How do you cover a patch of protein where oily, aromatic side chains lie among charged ones? Burying the nonpolar surface is favorable, but any charge stripped of water along the way needs a new partner. That is the problem at this site on ribosomal silencing factor RsfS from Caldisericum exile. All structures and binding effects here are computed predictions, not measurements.

Target sequence: MLLFWYNMSMKGKRLANFIVKVMEEKKGEDIKILDVKKLTIVTDYFVICTGNVSEHCDAISYEVEEKLKKKQITPISIDKGTDSSWIAMDYGSVIVHIMTEEKRKFYDLERIWEEVGPKITPKRKLKS

Starting design, a helical minibinder of 64 residues: PTLEDRMDERLDKMADLPEEEAMRELGKIFPGLKRDPELAELYEESQKELKKRNKERQARKANQ

Each round mutates the template, meaning the best design so far. Mutations are always in the binder.

Round 1 is Arg35→Val, which is less likely to bind, by the model. From its loop, Arg35 forms a salt bridge with the target's Asp90 and a hydrogen bond to the backbone of target Val42. Valine's side chain can do neither, which may be why the variant finds no reliable docking position.

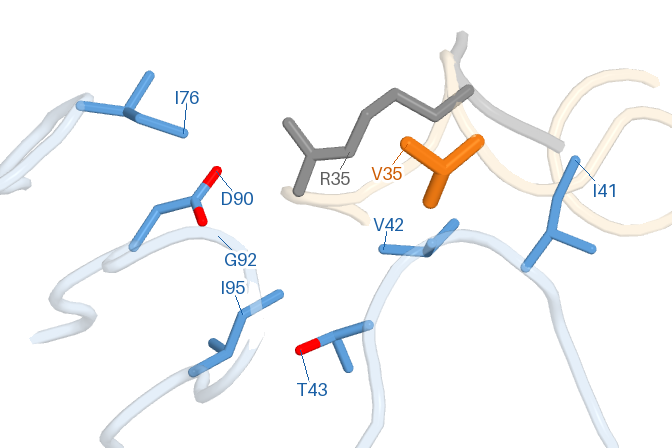
Arg35→Val, overlaid on the earlier pose near target Val42 and Asp90, with the old side chain gray, the new one orange and target residues blue. Only one of the repeated predictions is pictured each time, with dashes for its possible hydrogen bonds; the text goes by what most predictions agree on, which may be fewer bonds.

Round 2, Ile29→Gly, lowers the modelled likelihood of binding. Ile29, in helix 2, rests against the target's Trp86, whereas the glycine variant cannot be placed with confidence. Glycine removes the nonpolar side chain and tends to loosen helices, and either effect could be responsible.

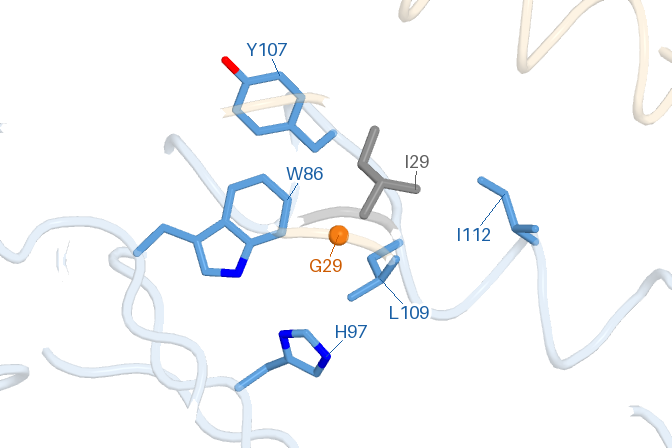
Ile29→Gly, with target Trp86, Tyr107 and Ile112.

Round 3 tries Glu25→Asp, and the model finds it far more likely to bind. This helix 2 position keeps its salt bridge to target Lys103 and its hydrogen bond and packing with Tyr107, and now also touches Trp86. Elsewhere, binder Leu17 meets Phe106, Arg24 pairs with Asp79, and Leu39 reaches Trp113. The shorter acid plausibly lets the binder settle closer, and this design becomes the template.

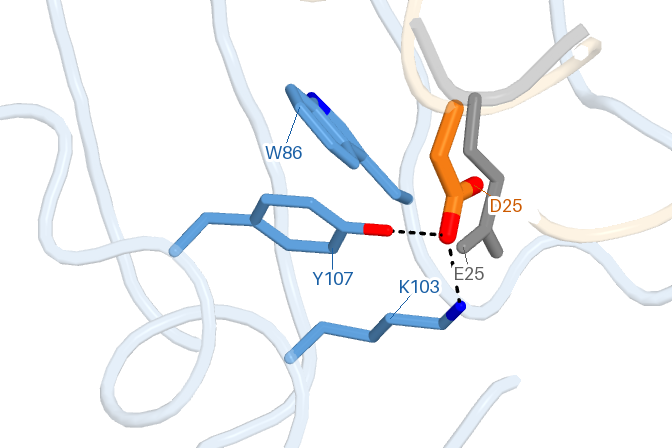
Glu25→Asp, among target Trp86, Lys103 and Tyr107.

Round 4 makes Leu17→Phe, with predicted binding becoming much less likely. Leu17 sits in the loop after helix 1, against the target's Phe106. Pairing aromatic rings sounds attractive, but the variant has no dependable pose, so the larger, stiffer side chain may simply not fit.

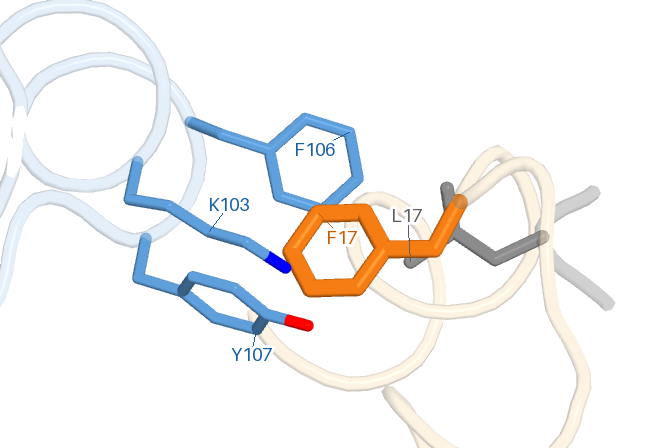
Leu17→Phe, overlaid on the earlier pose beside target Phe106 and Tyr107.

Round 5 combines Glu21→Lys and Asp36→Met, a pair the model rates far less likely to bind. Glu21, in helix 2, has a salt bridge with target Lys103, while lysine makes no lasting contact. In the loop, Met36 still lies against target Ile41 and Val42 but lacks the aspartate's hydrogen bonds to Thr40 and the Ile41 backbone. Charge reversal near Lys103 is a reasonable suspect, though the round cannot separate the mutations.

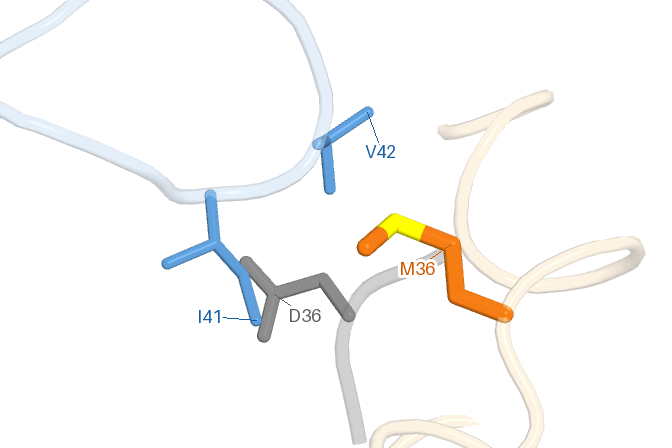
Asp36→Met near target Ile41 and Val42, with the old binder overlaid on the new pose.

Round 6 is Arg6→Lys, and the design is about as likely to bind, by the model. Both residues touch the target's Ile112 from helix 1. Lysine adds a salt bridge with Glu115 but also lies near the positive Arg111, so attraction and repulsion may offset each other. The template stays.

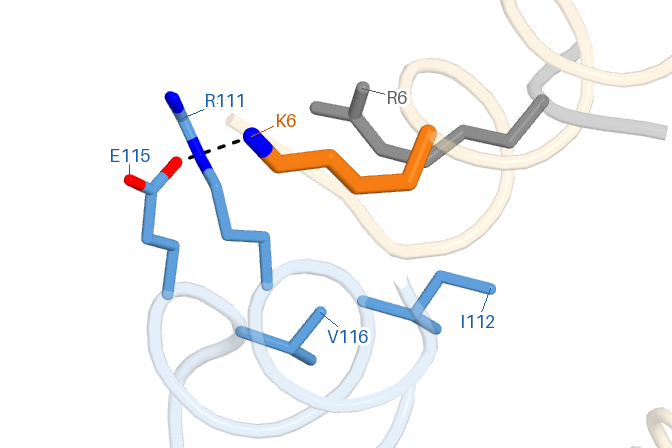
Arg6→Lys, with target Arg111, Ile112 and Glu115.

Round 7 introduces Met14→Val, which the model makes much less likely to bind. Either side chain contacts target Tyr107 from helix 1, but with valine, binder Leu17 leaves Phe106 and Asp36 loses its hydrogen bonds. A short, branched residue may shift how the helix sits, with consequences across the interface.

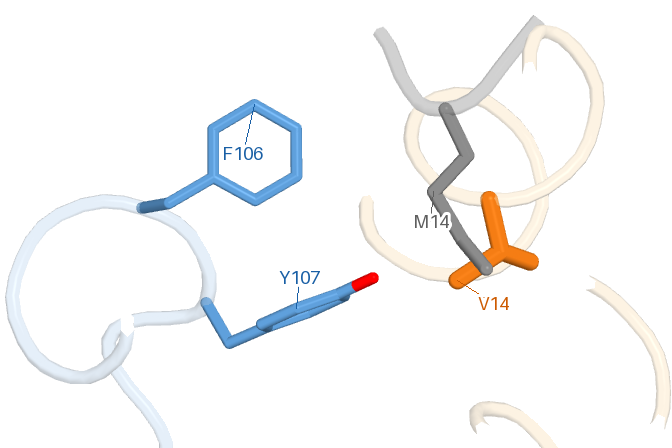
Met14→Val, next to target Phe106 and Tyr107.

Round 8 pairs Met7→Ile with Leu39→Ile, and the result is more likely to bind, by the model. In helix 1, Ile7 only grazes the target's Ile112, which methionine packed against. In helix 3, Ile39 keeps Trp113 but gives up Val42. Meanwhile binder Arg6 gains a hydrogen bond to the Glu114 backbone, Pro31 meets His97 and Leu33 meets Thr43, although Arg24 parts from Asp79. The benefit may come from this resettling, and neither mutation can be credited alone. Both enter the template.

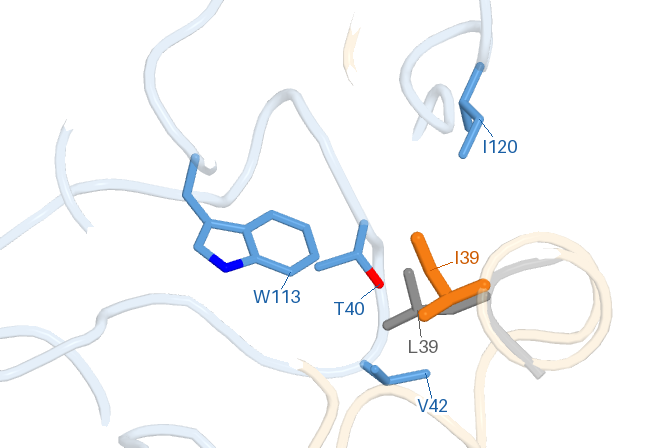
Leu39→Ile, with target Val42 and Trp113.

Round 9, Pro1→Glu, leaves the predicted chance of binding essentially unchanged. The N-terminal proline just brushes target Val116, while glutamate forms a salt bridge with Arg111. An ion pair at an exposed chain end is often worth little, and binder Leu3 and Phe30 also slip off Trp113. The mutation is not kept.

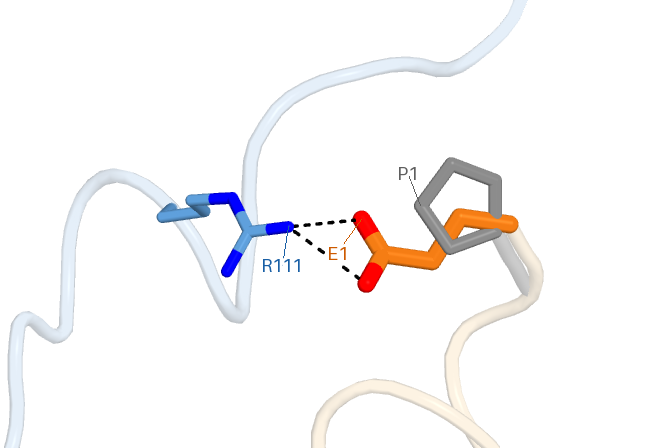
Pro1→Glu, beside target Arg111.

Round 10 tests Glu38→Asp, with no real change in how likely the model considers binding. Neither acid holds a consistent contact with the target from this helix 3 position, so side-chain length probably matters little. Glu38 stays.

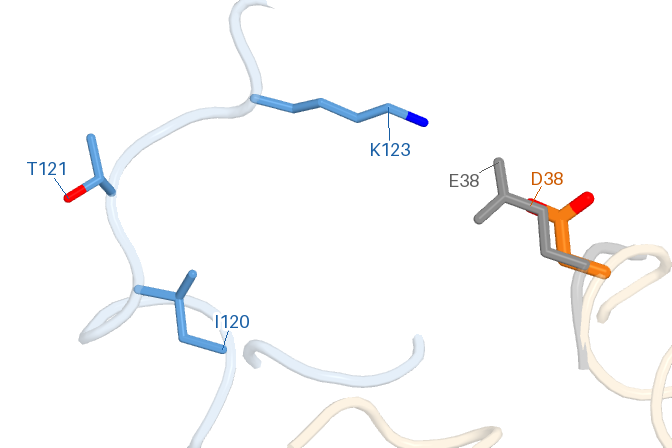
Glu38→Asp, with target Ile120, Thr121 and Lys123.

Round 11 is Leu42→Ala, which is about equally likely to bind in the model. Also in helix 3, this position has no persistent target contact before or after. Packing around binder Phe30 and Pro31 shifts without apparent net effect, and the template keeps its leucine.

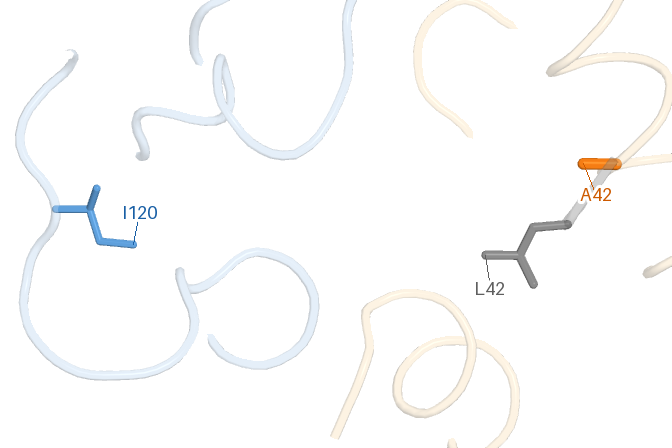
Leu42→Ala, with target Ile120.

Round 12 brings Phe30→Pro, and the modelled likelihood of binding falls sharply. Phe30, at the end of helix 2, lies against the target's Trp113. Proline loses that contact, and nearby binder Leu33 comes away from Thr43 and Phe46. Both the missing ring and proline's constraint on the backbone could contribute.

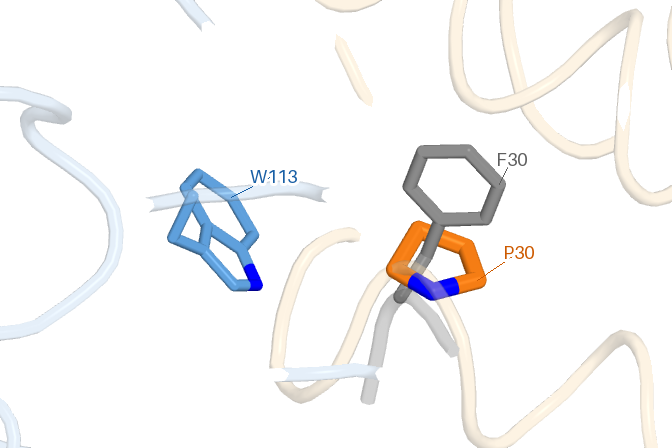
Phe30→Pro, beside target Trp113.

Round 13 makes the reversion Asp25→Glu, which is far less likely to bind, by the model. Glutamate has the same partners as aspartate, target Trp86, Lys103 and Tyr107, so its own contacts do not explain the drop. However, binder Leu17 loses Phe106 and Arg24 loses Gly81. As in round 3, the inference is that the extra methylene alters the seating of the surrounding binder.

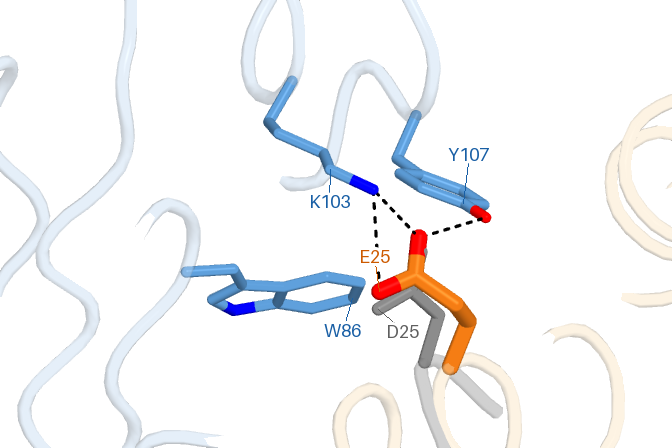
Asp25→Glu, among target Trp86, Lys103 and Tyr107.

Round 14 tries Asp25→Ile, and the model judges binding much less likely. Isoleucine still fits against target Trp86 and Tyr107 but offers no salt bridge or hydrogen bond. Binder Glu21 also loses Lys103, and Leu17 loses Phe106. Taken with the glutamate result, this suggests that the position needs both short reach and a carboxylate.

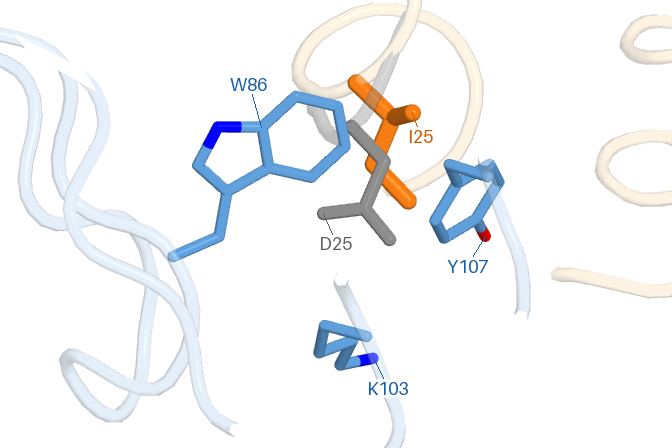
Asp25→Ile, among target Trp86, Lys103 and Tyr107.

Round 15, Asp36→Pro, makes binding neither appreciably more nor less likely in the model. Aspartate hydrogen-bonds to target Thr40 and touches Val42, while proline nestles against Thr40 and Ile41. That hydrogen bond therefore looks replaceable, which adds to the suspicion on Glu21→Lys in round 5 without clearing the methionine. Asp36 remains.

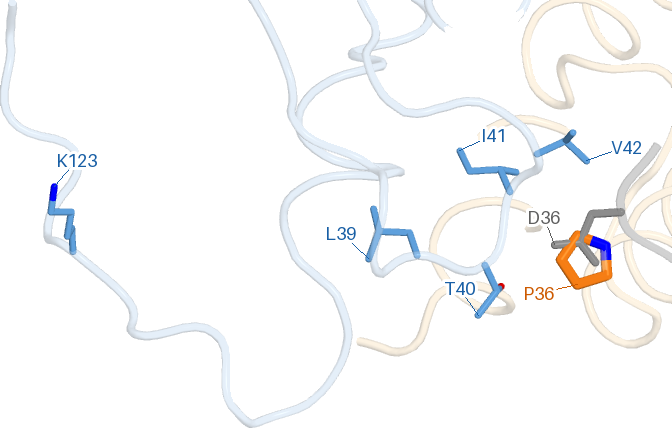
Asp36→Pro, with target Thr40, Ile41 and Val42.

Round 16 is Pro31→Lys, giving a design that is more likely to bind, by the model. From the loop after helix 2, proline contacts target Ala88, Ile95 and His97. Lysine gives up His97 but extends across the strands to Ser77, Asp79 and Asp90, and hydrogen-bonds to Ser77. Binder Arg35 also gains a hydrogen bond to the Gly92 backbone, while Leu33 loses Thr43 and Ile95. A long, positively tipped side chain plausibly suits this partly nonpolar, partly acidic surface, although no salt bridge from it is seen. Lys31 joins the template.

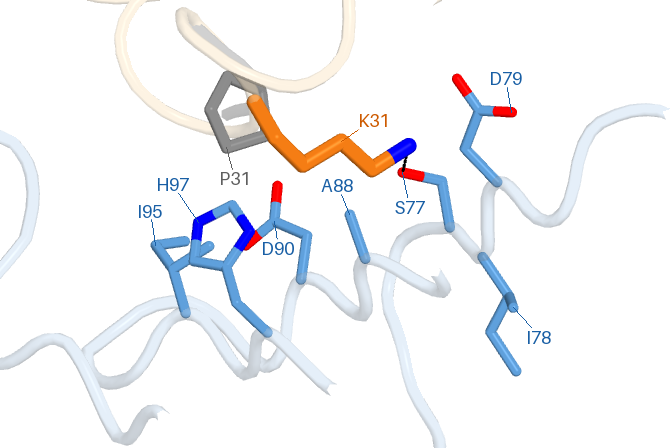
Pro31→Lys, with target Ser77, Asp79, Ala88, Asp90 and Ile95.

Round 17 makes Arg24→Ile, and the predicted likelihood of binding holds roughly level. Arg24, in helix 2, leans on the target's Gly81, whereas isoleucine only skims Gly81 and Thr82. The contact seems peripheral, and the mutation is not adopted.

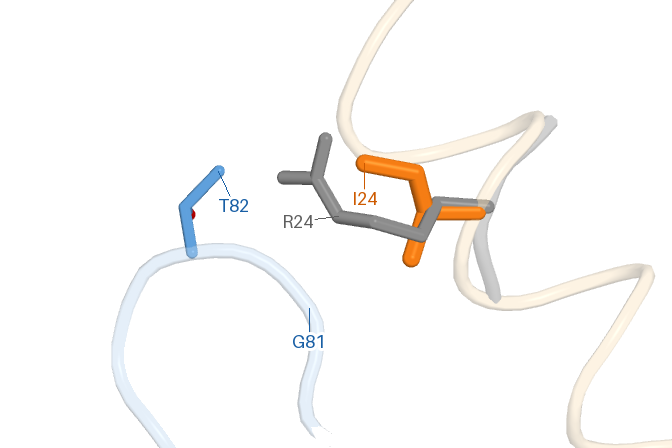
Arg24→Ile, near target Gly81 and Thr82.

The best design overall is the round 16 template, carrying Met7→Ile, Glu25→Asp, Pro31→Lys and Leu39→Ile. By the model it is far more likely to bind than the starting design, and its interface is predicted with confidence.

Final sequence: PTLEDRIDERLDKMADLPEEEAMRDLGKIFKGLKRDPEIAELYEESQKELKKRNKERQARKANQ

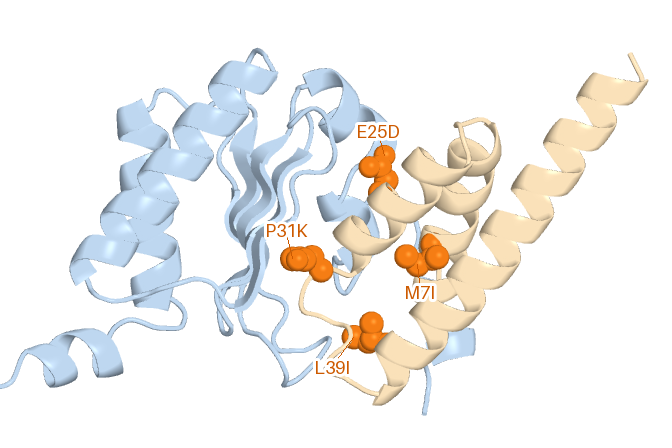
The whole final complex, with the target pale blue, the binder pale orange and side chains that differ from the start as orange spheres.

So what does RsfS want from a binder? Above all, the predictions favor aspartate at binder position 25, facing target Lys103, Tyr107 and Trp86, probably supported by an acid at 21. Around it they favor well-fitted nonpolar residues on the target's aromatics: Met14 on Tyr107, Leu17 on Phe106, Ile29 on Trp86 and Phe30 on Trp113. Toward the acidic strands they favor long, basic side chains, Lys31 and Arg35. Ile7 and Ile39 are supported only as a pair. Binder Arg10, Lys13 and Lys28 hydrogen-bond to the target's backbone, but their importance is untested.

The predictions argue against a longer or nonpolar residue at 25, an aromatic ring at 17, valine at 14 or 35, glycine at 29 and proline at 30. Positions 1, 6, 24, 36, 38 and 42 each tolerate a substitution, and extra salt bridges at the rim bring no clear predicted gain.